Side-chain swaps in a minibinder against RimM

The target is the ribosome maturation factor RimM from Nitrospirales.

Target sequence: MLAPVLSPTSPTADSLVTIGRILKPFGVRGEVKVESLSDVPGRFEGLQTVYLTLPHEGATPRATTVTHVRKVTAGYLMKCSSFSTPEEATHFRGAWIQIPVSPELPRDPDTFYHFELIGLRVEDPDGQEMGTVEEILEYPQHHVLVVRNQEAEFLIPANRRTIENVDLDNQCLHVASKEWWDISHAL

Starting binder sequence: MKKPKPKTKKQKELFELIERFIKKQEAFIDNYAQDLKSLSKEERFELELNVMVDGFIRALKKNKPDFPYKKFLDDIRRYIAYLLSLR

The structures and binding effects described here, however plausible, are computed predictions and not measurements.

The first trial makes one change to the binder: F to Y at position 28, in the first helix, where the phenylalanine rests against target L155, P157 and W181. The predicted outcome for binding is essentially no change. The tyrosine keeps P157 and W181, but its hydroxyl finds no target partner, and binder N31 loses hydrogen bonds to target N159, T162 and E179. The starting design remains the running best.

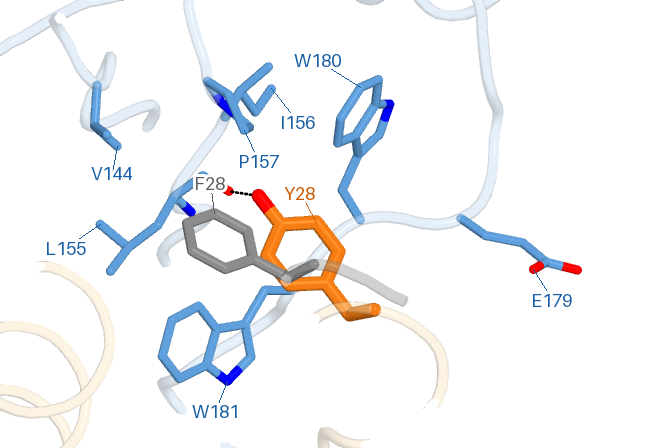
F to Y at binder position 28, with the old side chain in gray, the new one in orange, and target residues including L155, P157 and W181 in blue. Here and below, any dashes link polar atoms that lie close in one sampled model; some don't hold up in repeat predictions, and the text doesn't count them.

The second trial swaps K to N at position 24 of the same helix. The lysine donates a hydrogen bond to the backbone of target H185 and lies against A186. Against the running best, the variant is computed to be equivalent, and it is set aside. The shorter asparagine only grazes A186, suggesting that the lysine's hydrogen bond contributes little.

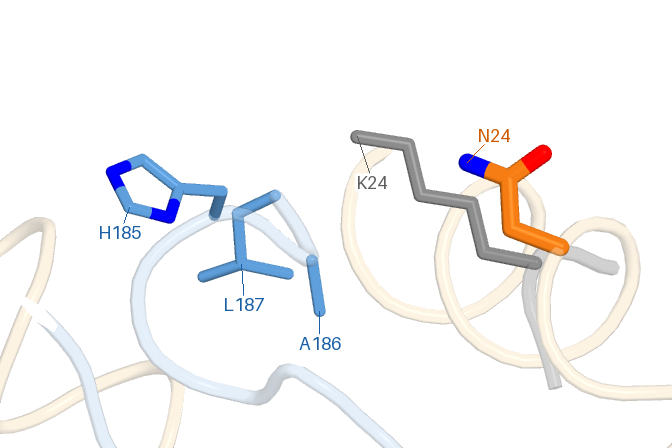
K to N at binder position 24, beside target H185, A186 and L187.

Next comes F to Y at position 21, where the binder's first helix meets target W181, A186 and L187. Predicted binding under this swap is preserved, and the phenylalanine stays. The tyrosine touches the same residues, so its hydroxyl appears to add nothing to a largely nonpolar contact.

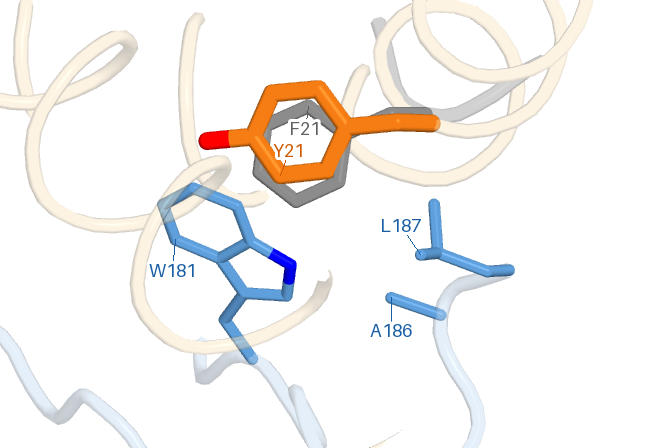
F to Y at binder position 21, with target W181, A186 and L187.

The fourth trial changes the binder's second helix: K to R at position 61, a residue with no lasting contact with the target. The expected outcome for binding is no change, and the swap is dropped. Arginine also fails to engage the target consistently, which probably explains why either positive side chain serves.

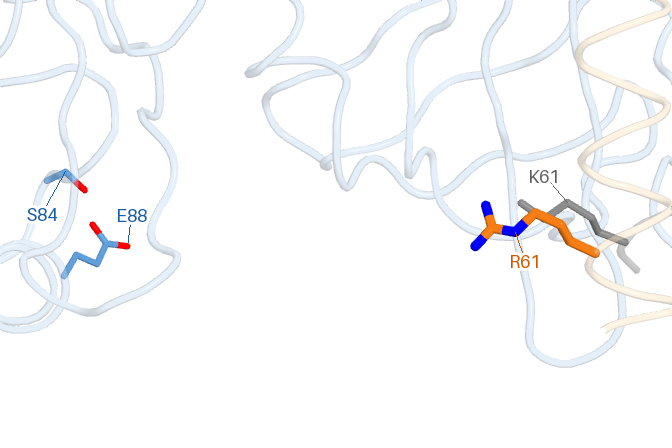
K to R at binder position 61, shown with target S84 and E88.

The fifth trial swaps A to I at position 59, where the second helix lies against target I183 and L187. Compared with the running best, the variant is modelled as about equal, so the alanine is retained. Isoleucine additionally reaches target S184, while elsewhere binder V51 gains target W181 and binder N31 loses hydrogen bonds to target N159 and T162. The gains and losses may cancel.

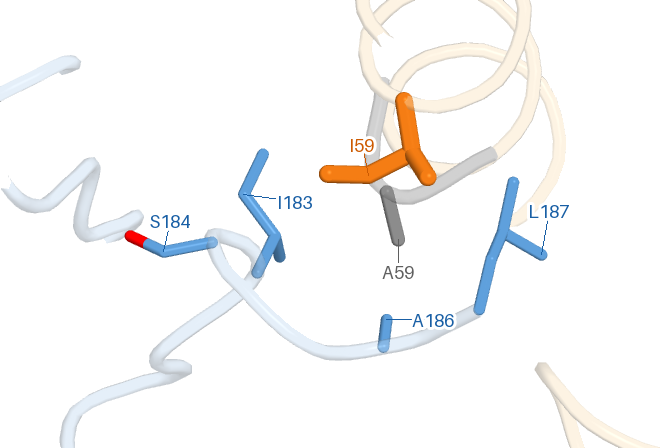
A to I at binder position 59, among target I183, S184 and L187.

The sixth trial swaps G to F at position 55, also in the second helix. Having no side chain, the glycine scarcely reaches target L155, W181 and I183. Predicted binding under this swap is improved, and the variant becomes the running best. The new ring sits against target Y139, V144, L155 and W181. It likely fills a vacant space over this hydrophobic surface, outweighing losses that include the contact between binder F28 and target L155.

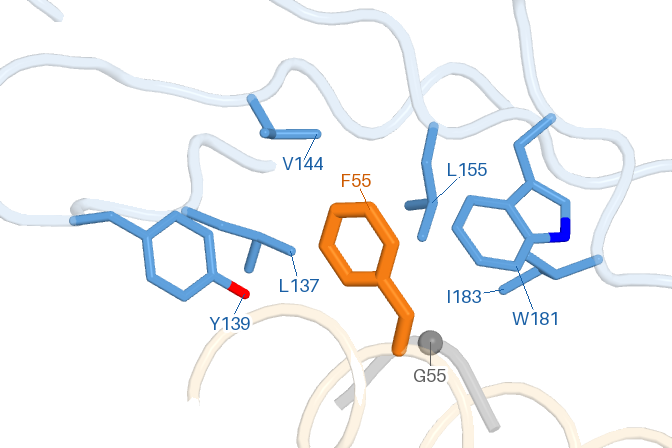
G to F at binder position 55, with target Y139, V144, L155 and W181.

With F55 in place, the seventh trial makes another change to the binder: F to R at position 21, whose ring touches target W181, A186 and L187. The computed outcome for binding is no change, and the swap is not kept. Arginine still lies along W181 and L187 and adds a hydrogen bond to the backbone of target D182. Its long aliphatic stem may stand in for the ring, consistent with the earlier tolerance of tyrosine.

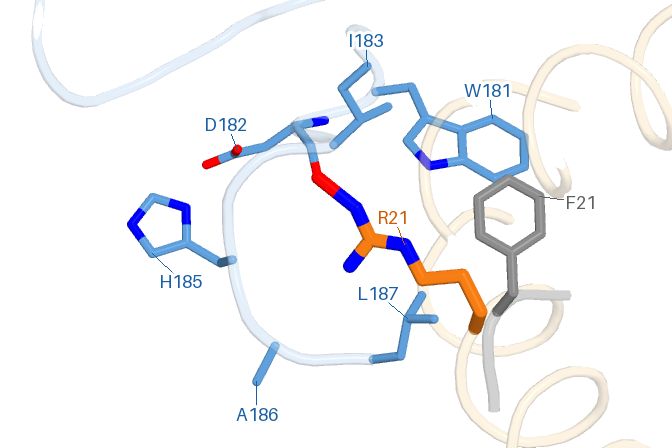
F to R at binder position 21, beside target W181, D182 and L187.

The eighth trial swaps N to Q at position 63 in the second helix. The asparagine forms a hydrogen bond with the backbone of target I183 and touches L187. Relative to the running best, the prediction is equivalent, and the asparagine stays. Glutamine bonds instead to the backbone of target S184, A186 and L187. Such bonds to a terminal loop may gain little over bonds to water.

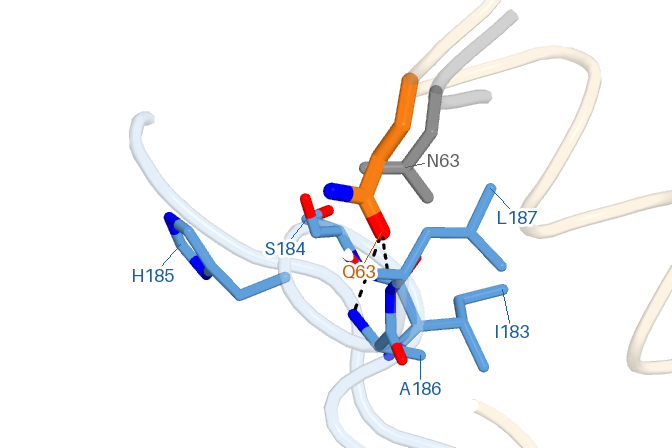
N to Q at binder position 63, alongside target I183 to L187.

The ninth trial swaps F to Y at position 28 of the running best, where the phenylalanine contacts target P157 and W181. Predicted binding under this swap is greatly improved, and the tyrosine is carried forward. It forms a hydrogen bond with target H142 and nestles against H142, P157, W180 and W181, while binder S38 gains a hydrogen bond to target Q141. The same swap is neutral in the first trial, and the two backgrounds differ only at position 55. A plausible reading is that binder F55, by occupying the surface over target L155, positions the tyrosine so that its hydroxyl can reach the histidine.

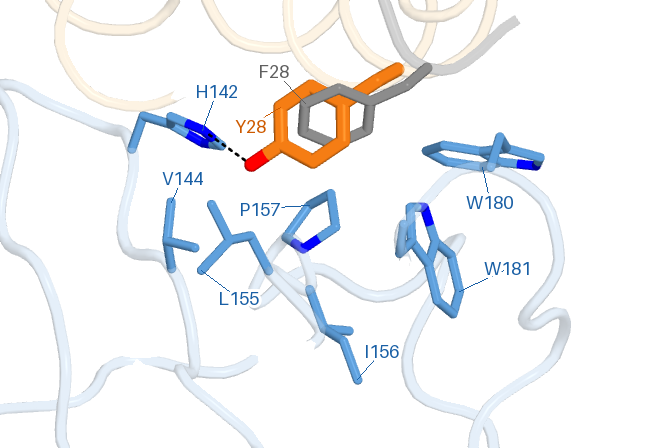
F to Y at binder position 28, with target H142, P157, W180 and W181.

The tenth trial changes the binder one helical turn further along: Y to M at position 32, where the tyrosine leans on target H142. The predicted outcome for binding is an improvement, giving a new running best. Methionine keeps that contact, and binder D35 gains a hydrogen bond to target H142 and a contact with N159, although binder S38 loses its bond to target Q141. The slimmer, more flexible side chain may leave room for its neighbours to settle around the histidine.

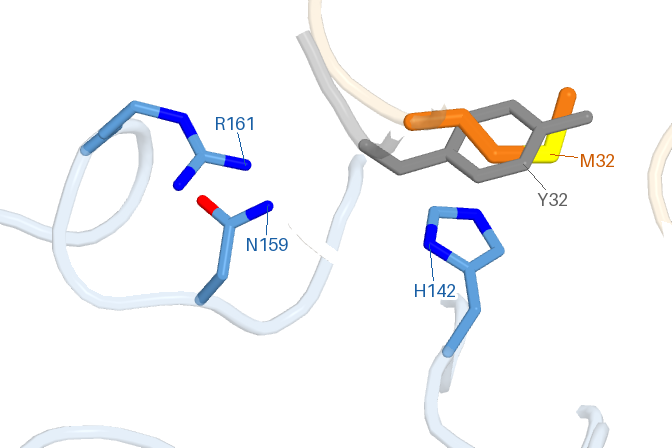
Y to M at binder position 32, near target H142, N159 and R161.

The eleventh trial swaps L to W at position 39, a binder loop residue that touches target Q141. Against the running best, the variant is computed to be equivalent, and the leucine is retained. Tryptophan reaches target R21 and P140 and forms a hydrogen bond with Q141, but binder L36 parts from target Q141 and binder K24 from target A186. The larger ring seems to trade some contacts for others.

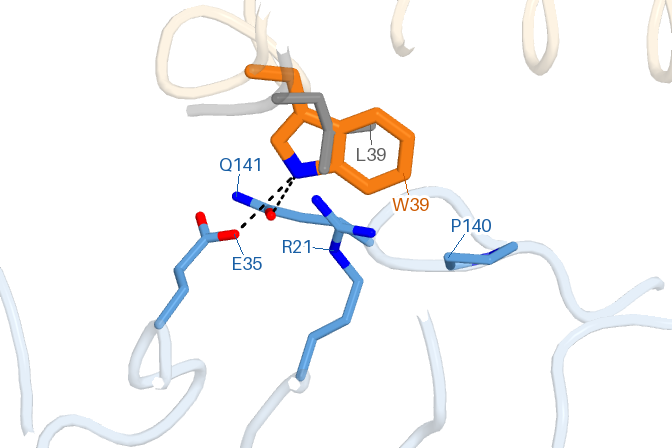
L to W at binder position 39, with the old binder overlaid on the new pose, near target R21, P140 and Q141.

The twelfth trial swaps Y to F at position 28, where the binder's tyrosine bonds to target H142 and rests against H142, P157 and W181. Predicted binding under this swap is impaired, so the tyrosine stays. Phenylalanine keeps P157 and W181 but loses the histidine altogether. Because the side chains differ only by a hydroxyl, this supports the inference that the bond to H142 matters once binder F55 is present.

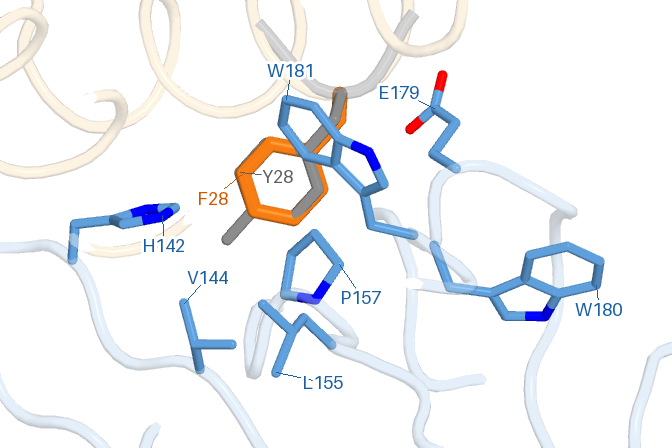
Y to F at binder position 28, with target H142, P157 and W181.

The thirteenth trial changes the binder's second helix: L to M at position 47, which lies against target P140. The modelled outcome for binding is no change, and the swap is dropped. Methionine touches target Y139 as well as P140, while binder L36 loses target Q141. Either medium-sized nonpolar side chain appears adequate here.

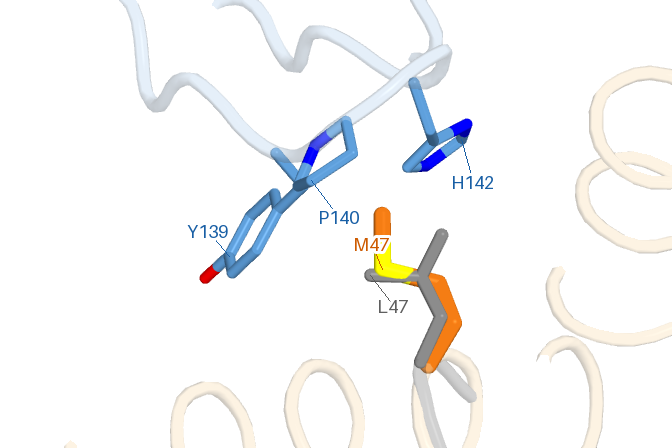
L to M at binder position 47, beside target Y139 and P140.

The fourteenth trial swaps N to T at position 31 in the first helix. The asparagine touches target P157 and forms hydrogen bonds with N159, R161 and T162, and its backbone also bonds to R161. Compared with the running best, the variant is predicted to be worse, and it is set aside. Threonine only brushes target R161 and E179, and binder Q34 and D35 also lose packing contacts. The shorter, branched side chain probably cannot span a network in which the amide can both donate and accept hydrogen bonds.

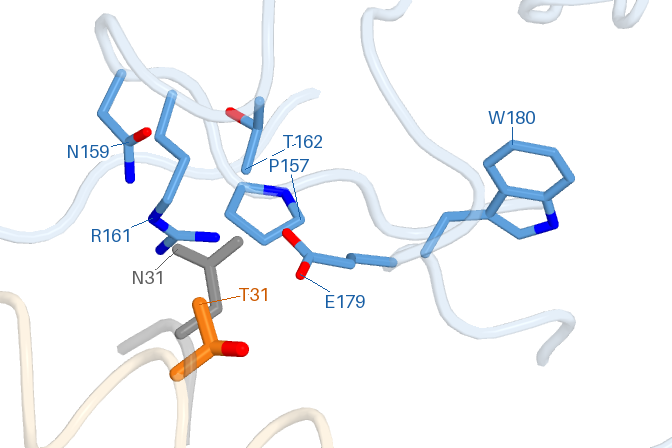
N to T at binder position 31, among target P157, N159, R161 and T162.

The fifteenth trial swaps L to F at position 39, where the binder's loop meets target Q141. Predicted binding under this swap is preserved, and the leucine stays. Phenylalanine touches target P140 as well as Q141, but, as with tryptophan, extra contact from this loop appears to count for little.

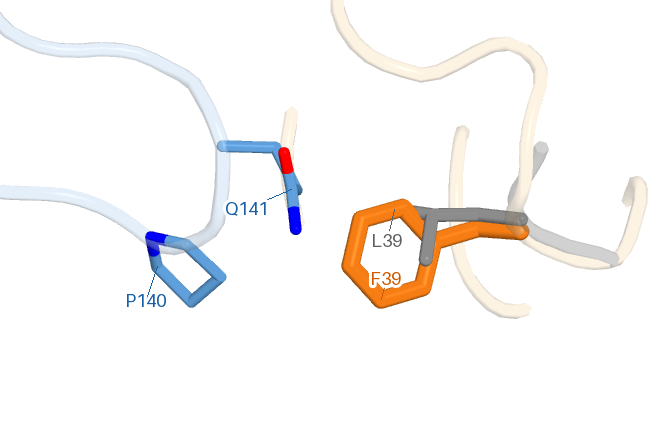
L to F at binder position 39, beside target P140 and Q141.

The best design overall combines G to F at position 55, F to Y at position 28 and Y to M at position 32. It is predicted to bind far better than the starting design, and its interface is modelled with confidence.

Final binder sequence: MKKPKPKTKKQKELFELIERFIKKQEAYIDNMAQDLKSLSKEERFELELNVMVDFFIRALKKNKPDFPYKKFLDDIRRYIAYLLSLR

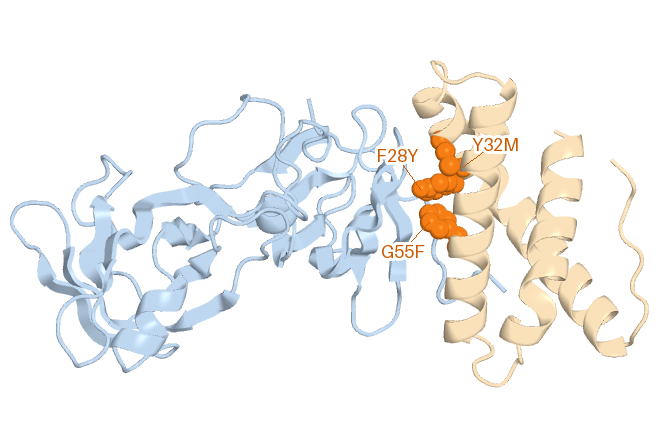
The whole final complex, with the target in pale blue, the binder in pale orange, and side chains that differ from the start as orange spheres.

Against this target, the predictions favor a binder that covers a hydrophobic patch and satisfies the polar groups beside it. They favor a large nonpolar side chain, here phenylalanine, at binder position 55 over target V144 and L155. With that ring present, they favor tyrosine at position 28, resting on target P157 and W181 and bonding to H142. Flexible methionine is preferred to tyrosine at binder position 32, and the asparagine amide at position 31 suits target N159, R161 and T162. The model also pairs binder D35 with target R161, and binder R58 with target E135 and E153, although no trial tests these salt bridges.

The predictions argue against leaving glycine at binder position 55, removing the hydroxyl at position 28 once F55 is in place, or shortening position 31 to threonine. Binder positions 21, 24, 39, 47, 59, 61 and 63 tolerate the swaps tried without benefiting from them, so the computed advantage lies in how positions 28, 31, 32 and 55 fit the target together.